# Designing a nanobody against a Paenibacillus LytTR-type protein

The target is an HTH LytTR-type domain-containing protein from Paenibacillus, and the sequence used here may be a single domain of it.

Target sequence: MLQVSSAAPSRNVYEEFNPKLDAYYFKIGDYGLISFHGRNYTIKKRMSSADKAKLLSDSSFYRLTSNFYVNLDKITHIENQALYFKDKISGDKCIPVSRRTQEQIRRLLIKMNHIAI

The site spans helical residues, including the target's L72, D73 and much of Q102 to N113, a strand from T76 to I78, and nearby loops. The binder is a nanobody, numbered sequentially along its chain.

Starting binder: EVQLVESGGGLVQAGESLRLSCAASGSISSYFWVGWYRQPPGKQREGVAAIILGDILEYAESVKGRFAISKANAKNTVYLQMNSLRPEDTAVYYCKVANLRTSYWGQGTQVTVSS

Here is the predicted structure of the unmutated complex.
Amino acid sequence: MLQVSSAAPSRNVYEEFNPKLDAYYFKIGDYGLISFHGRNYTIKKRMSSADKAKLLSDSSFYRLTSNFYVNLDKITHIENQALYFKDKISGDKCIPVSRRTQEQIRRLLIKMNHIAI
Amino acid sequence: EVQLVESGGGLVQAGESLRLSCAASGSISSYFWVGWYRQPPGKQREGVAAIILGDILEYAESVKGRFAISKANAKNTVYLQMNSLRPEDTAVYYCKVANLRTSYWGQGTQVTVSS
Repeated sequence: MLQVSSAAPSRNVYEEFNPKLDAYYFKIGDYGLISFHGRNYTIKKRMSSADKAKLLSDSSFYRLTSNFYVNLDKITHIENQALYFKDKISGDKCIPVSRRTQEQIRRLLIKMNHIAI
Repeated sequence: EVQLVESGGGLVQAGESLRLSCAASGSISSYFWVGWYRQPPGKQREGVAAIILGDILEYAESVKGRFAISKANAKNTVYLQMNSLRPEDTAVYYCKVANLRTSYWGQGTQVTVSS
């Protein structure tokens, strides 16, 4: 059987996709089609009502709007009213947010990871 | 998995300075918590300084104004500048990086401050 490598060396997200581990954020489109956005890819899936409910109830994801969720575990810094998911120069992996939303997410991440200093 | 190796520790006189470095085997920019802990002789490990979400700096009250944390993402390195050292700063200093679900520790470097 011929095996063809088509993905990055560490993980093949097309075979082992896990939203919590792989997605930076996702958007809910028409007719239940969900677009998962990762490092340099987008995976679109139509999800059952049960799988969708599990996804939306997962505490790893923060609701920006009814159709737009960000993965809190993938946010690496917050600067100038934008969420960043990797230390890249390119701006295509940042999400603009309101000042209020920026501060809400900042407080949440600090509280969840606060170390008594 | 990332490996962290601290360096720059040593024996110094009170009032002197030291700069600690923590070299990571992988990208530290992937962690929204990056910082330093220390373990004084016979005591529990305690937090010293951290960089949170890329730009929030936190310090233990006992080191504010004397210590400064920084990082160089391109070099995968975290620094701790320690000025005006006191005998009570004597400890093994540990580097740590963390996300929501994971954290990694270095093996530590000894800092000894004599009076």

All structures are computed, and every effect on binding is a judgment from a model's scoring of the interface, with nothing measured. Each variant is made from the running best and compared with it. At first this is the starting binder, which the model cannot place reliably on the target.

## F to I at position 32, W to Y at 33, I to E at 56

These edits are computed to be unfavorable. They shrink two aromatic side chains in CDR1 and put a charge in CDR2. Neither parent nor variant has a dependable pose, so contacts cannot explain the result.

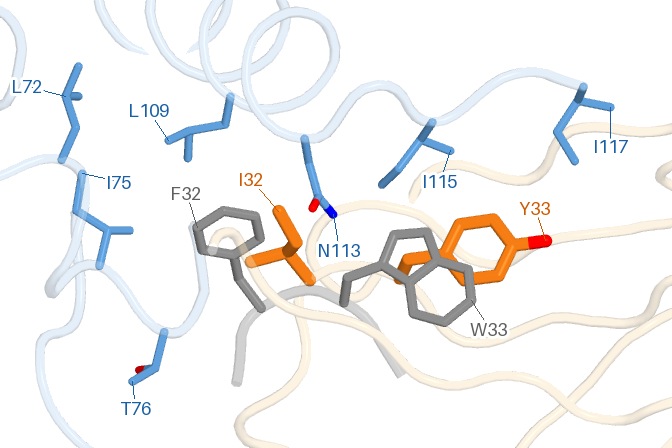
Binder F to I at 32 and W to Y at 33 near target L72, T76 and N113, with old side chains gray, new ones orange and target residues blue. These views use one predicted model apiece and draw its polar contacts as dashes; the text follows the consensus of the predictions, so the two can differ.

## W to Y at position 33, L to I at 100, R to S at 101

By the model, this variant is less likely to bind. Alongside the smaller CDR1 ring, CDR3 gains a branch near its backbone and loses a positive charge. Placement remains uncertain.

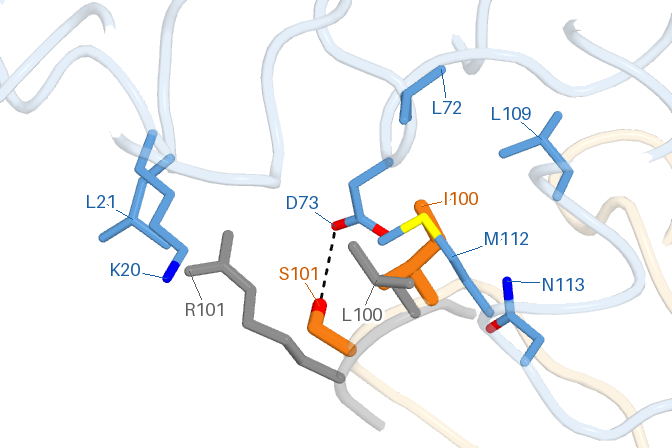
Binder L to I at 100 and R to S at 101, with target L72, D73 and M112.

## L to V at position 53, D to W at 55, R to E at 101

The combination is computed to be unfavorable. It redistributes bulk in CDR2 and reverses a CDR3 charge, without producing a pose worth interpreting.

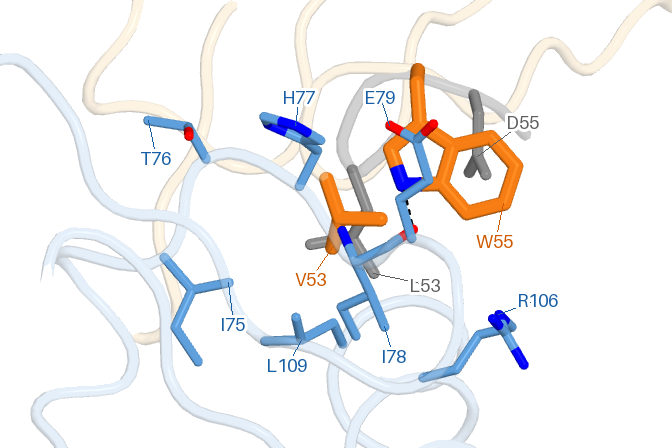
Binder L to V at 53 and D to W at 55, with target H77, I78 and R106.

## W to F at position 33, I to L at 52, L to I at 53

The model finds binding less likely. These CDR1 and CDR2 edits change shape while keeping hydrophobic character, and the binder still has no settled position.

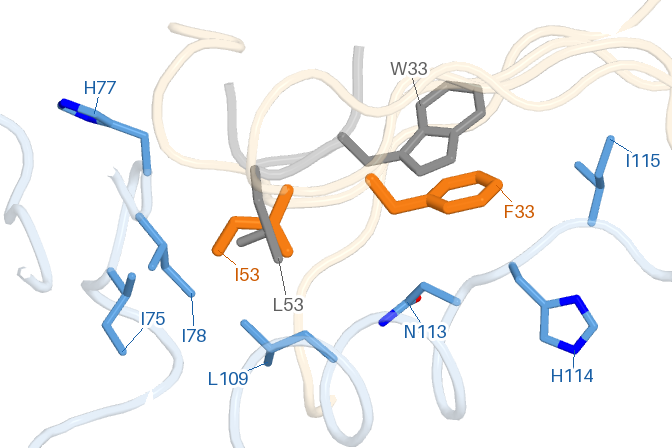
Binder L to I at 53 and W to F at 33, with target I78, L109 and N113.

## D to Y at position 55

On its own, this edit is computed to be unfavorable. Replacing an acid with an aromatic ring in CDR2 does not anchor the starting binder.

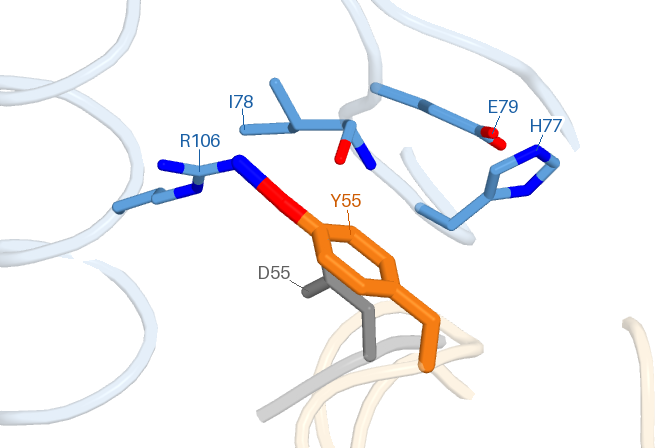
Binder D to Y at 55, with target H77, I78 and R106.

## F to Y at position 32, W to V at 33, Y to V at 59

This variant is less likely to bind, by the model. CDR1 gains a hydroxyl, and CDR1 and CDR2 each trade an aromatic residue for valine. There are no reliable contacts to compare.

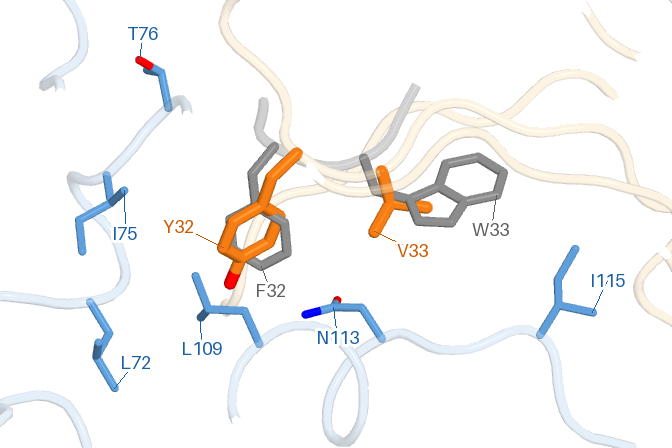
Binder F to Y at 32 and W to V at 33, with target T76, L109 and N113.

## W to M at position 33, L to V at 53, R to D at 101

Together these are computed to be unfavorable. A flexible side chain in CDR1, a shorter one in CDR2 and an acid in CDR3 leave the pose unresolved. The starting binder remains the running best.

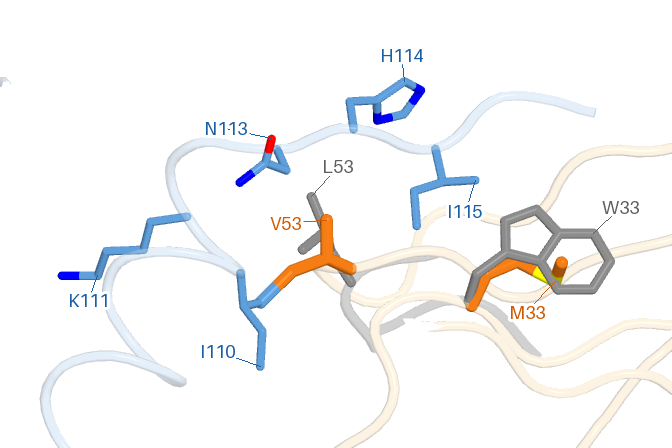
Binder L to V at 53 and W to M at 33, with the old binder laid onto the new pose near target I110, N113 and I115.

## W to F at position 33, I to Y at 56, L to F at 100

This set is computed to be favorable and becomes the running best. The binder now has a credible pose, with an edited aromatic residue from each CDR touching the target.

Binder F33 rests against target N113 and I115, and binder Y56 lies against target R106, whose long side chain offers a surface for a ring. In CDR3, F100 meets a hydrophobic patch formed by target L72, I105, L108, L109 and M112. Covering that patch plausibly helps, but the gain cannot be assigned to one edit.

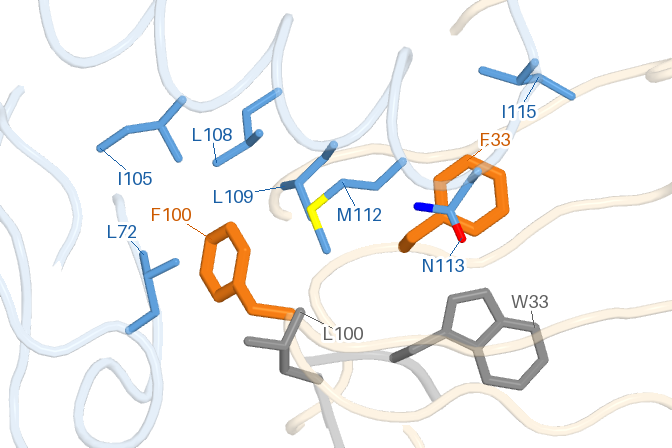
Binder L to F at 100 and W to F at 33, with target L72, L109, M112 and I115.

## F to S at position 32

By the model, this variant is far more likely to bind, and the edit is carried forward. In CDR1, F32 had pressed against target I75, T76, H77 and L109, whereas serine touches only T76.

Meanwhile, binder L53 gains contact with target H77 and forms a hydrogen bond from backbone to backbone with target I78. Binder F100 leaves target I105 and L109 and reaches S60. The likely reading is that the ring kept CDR2 from seating against the target strand. A residue can touch a great deal and still obstruct a better fit.

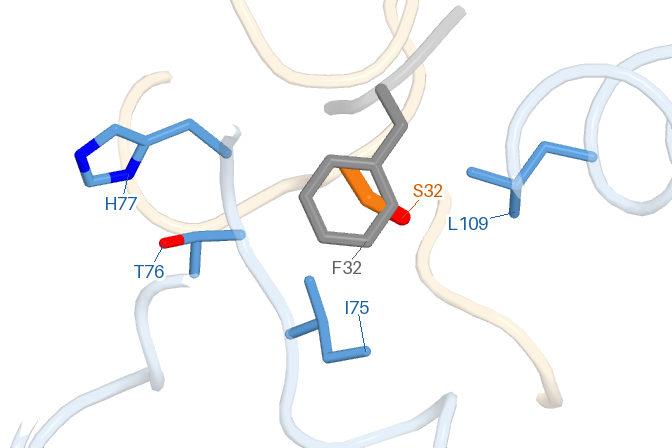
Binder F to S at 32, with target I75, T76, H77 and L109.

## S to G at position 30

The edit is computed to be about neutral, and the running best keeps its serine. Either residue only grazes target T76 and K86, so this CDR1 side chain appears to contribute little.

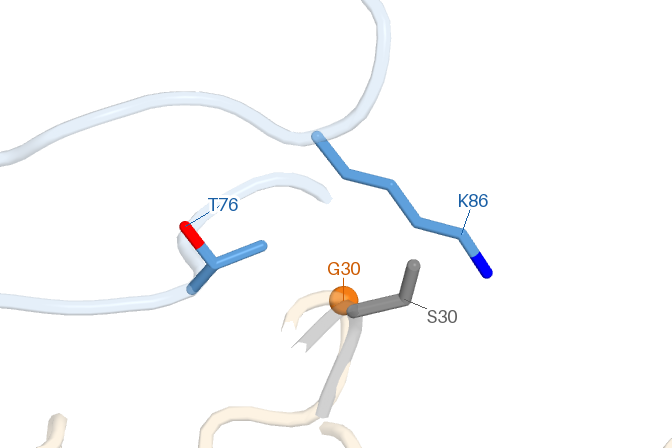
Binder S to G at 30, with target T76 and K86.

## L to I at position 53, N to K at 99, F to R at 100

These edits are computed to be strongly unfavorable, and the model can no longer place the binder reliably. Binder L53 had contacted target H77, I78, R106 and L109, and binder F100 had covered target S59, S60, L72, D73 and M112. Binder N99 was marginal.

A charged arginine is probably a poor partner for leucine and methionine, and isoleucine may fit the strand less well. Either could contribute, as could the new lysine.

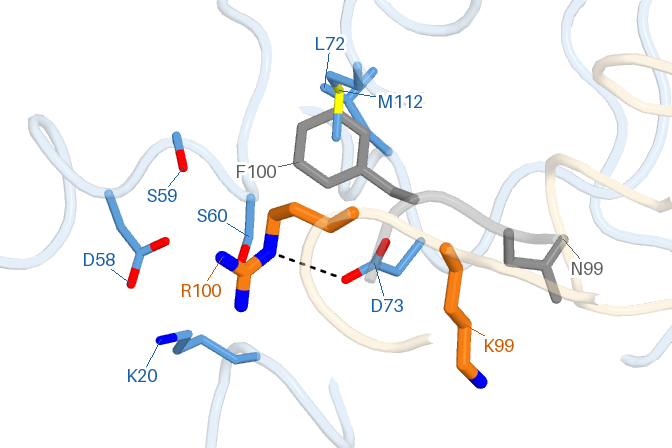
Binder F to R at 100 and N to K at 99, with target S60, L72, D73 and M112.

## S to Q at position 32, D to W at 55, N to E at 99

The model rates this variant far less likely to bind. Binder Q32 keeps target T76, reaches L109 and hydrogen bonds to the backbone of L72 and I75. Binder E99 forms a salt bridge with target K86.

However, W55 finds no lasting partner where the aspartate had brushed target I78 and R106, and binder I52 loses R106. Renewed crowding at position 32 may outweigh the added polar bonds, though it is not tested alone here.

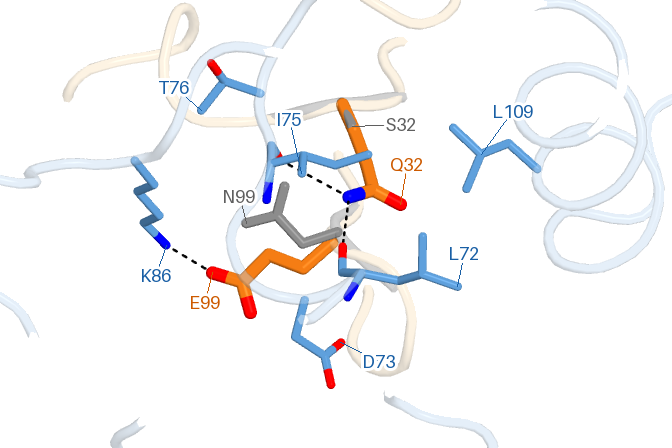
Binder S to Q at 32 and N to E at 99, with target L72, I75 and K86.

## S to G at position 30, S to F at 32, R to W at 101

This combination is computed to be highly unfavorable. Binder G30 stays peripheral, while F32 reaches beyond target T76 to L109 and N113. Binder W101 keeps arginine's contacts with target D73 and adds a hydrogen bond to target S60.

Elsewhere, binder Y37 loses its bond to the backbone of target N113, and binder I52 loses target R106 and L109. Given the earlier single edits, the restored ring at 32 is the leading suspect.

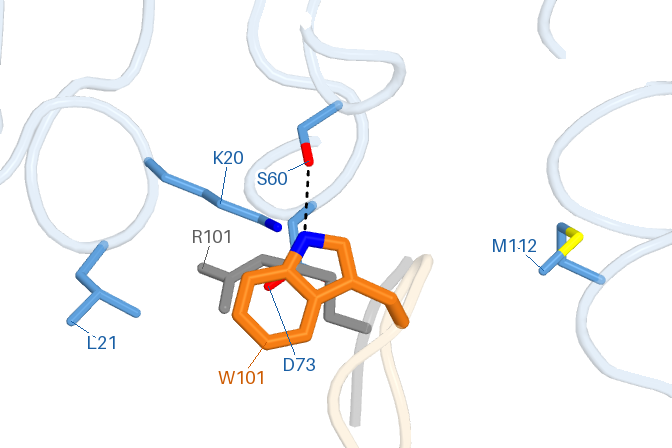
Binder R to W at 101, with target S60, D73 and M112.

## Y to I at position 59, A to Q at 98, R to I at 101

Binding becomes far less likely, by the model. Binder position 59 has no stable partner before or after. In CDR3, A98 only skimmed target N113, whereas Q98 hydrogen bonds to it and to the backbone of target M112. Binder I101 retains only the backbone bond to target D73.

The binder also loses the Y37 bond to target N113, A50 against I115 and I52 against R106. A longer residue at 98 may shift the binder away from these contacts.

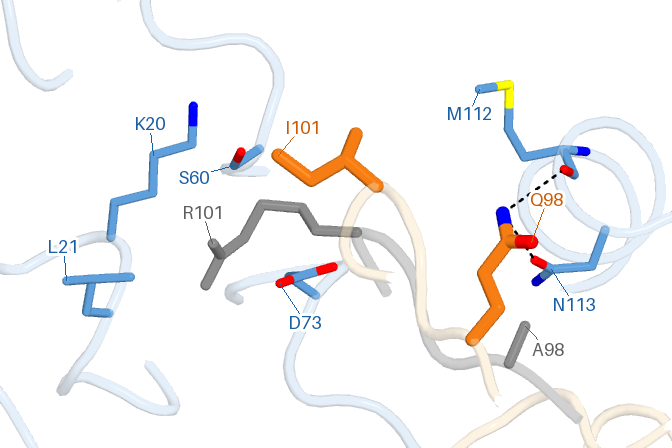
Binder R to I at 101 and A to Q at 98, with target D73, M112 and N113.

## F to W at position 33, F to L at 100, R to S at 101

The computed effect is strongly unfavorable. Binder W33 keeps target N113 and I115 and bonds to the N113 backbone, while binder Y37 loses that bond and its contact with I115. Binder L100 holds target L72, D73 and M112 but misses S59 and S60. Binder S101 trades packing against D73 for an added hydrogen bond.

Tryptophan may displace Y37, and leucine may underfill its site, but their effects cannot be separated from the serine's.

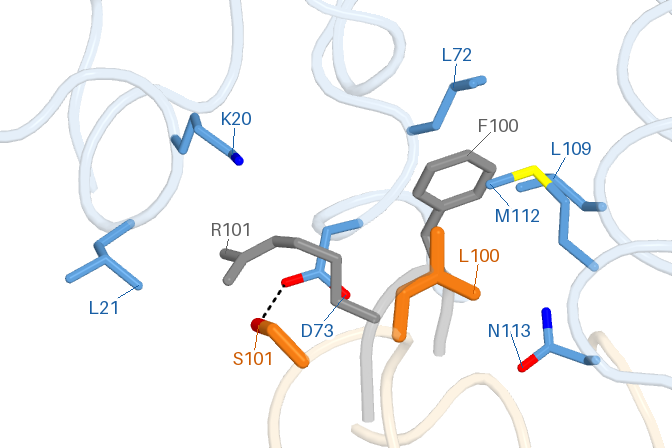
Binder F to L at 100 and R to S at 101, with target L72, D73 and M112.

## L to N at position 53

This single edit makes the binder far less likely to bind, by the model. Asparagine preserves the contacts with target H77 and I78, including the backbone bond, but loses target R106 and L109. Binder F100 also slips off target S60 and D73.

The backbone bond alone is evidently not enough. Leucine's nonpolar side chain seems to bridge the target's strand and helix in a way that a similarly sized amide cannot.

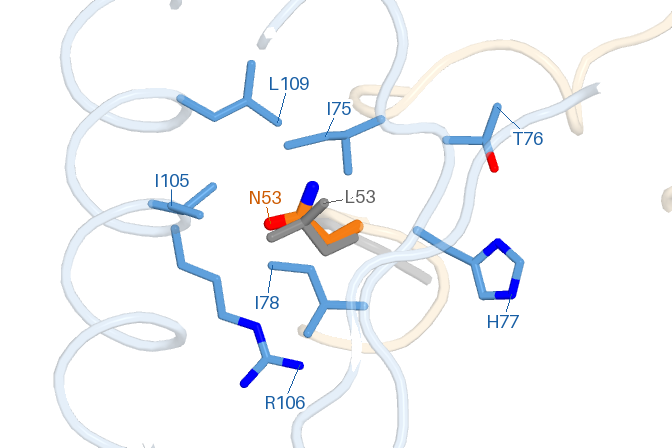
Binder L to N at 53, with target H77, I78, R106 and L109.

## A to H at position 98, F to I at 100, R to N at 101

These CDR3 edits are computed to be very unfavorable. Binder H98 gains a hydrogen bond to target N113, and N101 contacts target D73 as arginine did. Binder I100 loses target S59 and S60, as leucine did.

Once more, binder Y37 loses its bond to N113 and I52 leaves target R106, while S32 leaves target T76. Extra bulk at 98 and loss of the ring at 100 are both plausible causes.

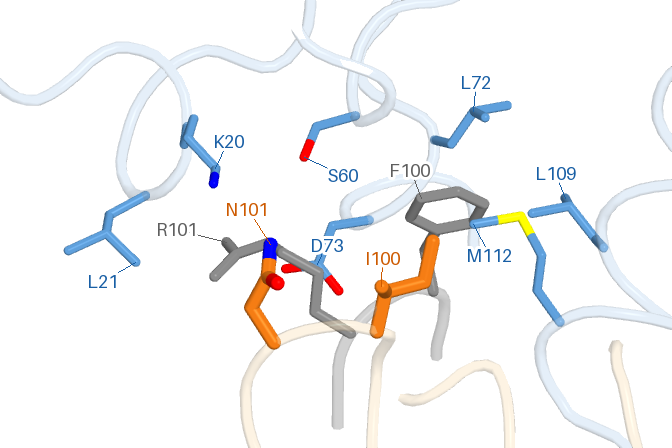
Binder F to I at 100 and R to N at 101, with target S60, L72 and D73.

## K to M at position 96

The edit is computed to be unfavorable. At the base of CDR3, K96 hydrogen bonds to target N113, whereas methionine merely rests against it. Methionine has a similar shape but no amino group, so the lost bond is the probable cost.

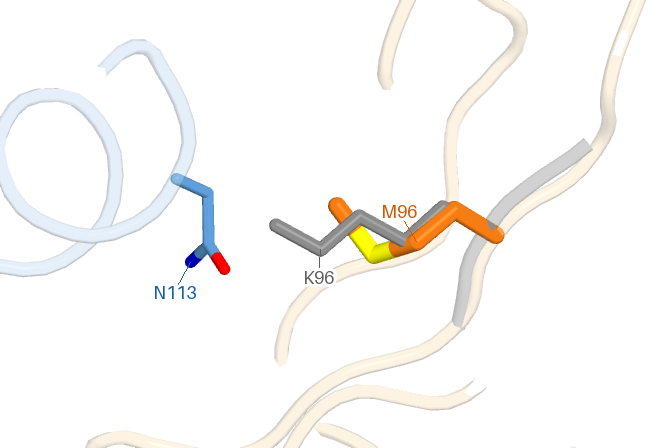
Binder K to M at 96, with target N113.

## D to Y at position 55, E to F at 58, R to S at 101

By the model, this variant is more likely to bind, and it becomes the running best. Two CDR2 acids that scarcely reached the target give way to rings: Y55 packs against target I78, and F58 against target I115 and A116. Binder S101 keeps the backbone bond to target D73 and adds another hydrogen bond to it.

Covering nonpolar surface at the rim is a reasonable explanation, though no edit is isolated. Y55 was unfavorable in the starting binder and S101 appeared in unfavorable combinations, so their value may depend on the surrounding design.

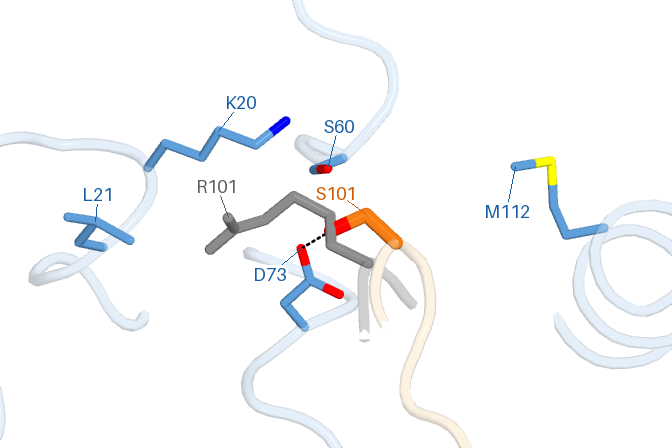
Binder R to S at 101, with target S60, D73 and M112.

## The resulting binder

That variant is the overall best. It carries S32, F33, Y55, Y56, F58, F100 and S101, has a confidently modelled interface, and is computed to be far more favorable than the start.

Final binder: EVQLVESGGGLVQAGESLRLSCAASGSISSYSFVGWYRQPPGKQREGVAAIILGYYLFYAESVKGRFAISKANAKNTVYLQMNSLRPEDTAVYYCKVANFSTSYWGQGTQVTVSS

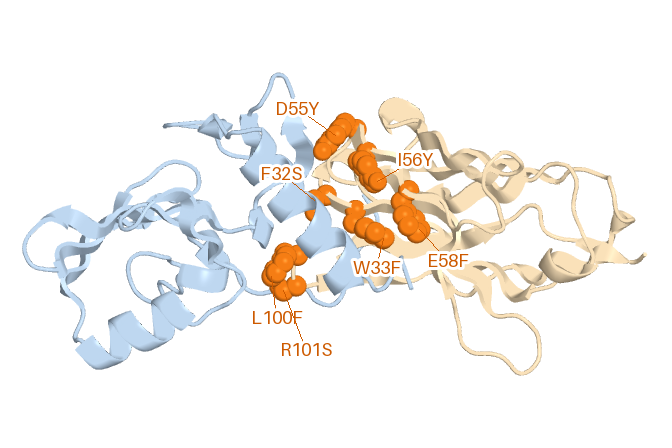
The whole final complex, with the target pale blue, the binder pale orange and side chains that differ from the start as orange spheres.

## What the predictions favor

Single edits give the clearest guidance. The predictions favor a small serine at binder position 32, beside target T76. They favor leucine at 53, which spans the target's strand and helix while its backbone pairs with I78. At 96 they favor a hydrogen bond donor, lysine, for target N113.

Combined edits support phenylalanine at binder position 100, over target L72, M112 and the S59 to S60 loop, with binder S101 bonding to target D73. They also support binder F33 against target N113 and I115, and aromatic residues at 55, 56 and 58, facing target I78, R106 and I115 respectively. Binder Y37 and I52 look worth preserving, since their contacts with target N113 and R106 repeatedly vanish in poorer variants.

The predictions argue against bulk at binder position 32 and a polar amide at 53. More tentatively, they disfavor larger residues at 98 and losing the ring at 100. Added hydrogen bonds or salt bridges offer no predicted gain in the variants where the established packing gives way.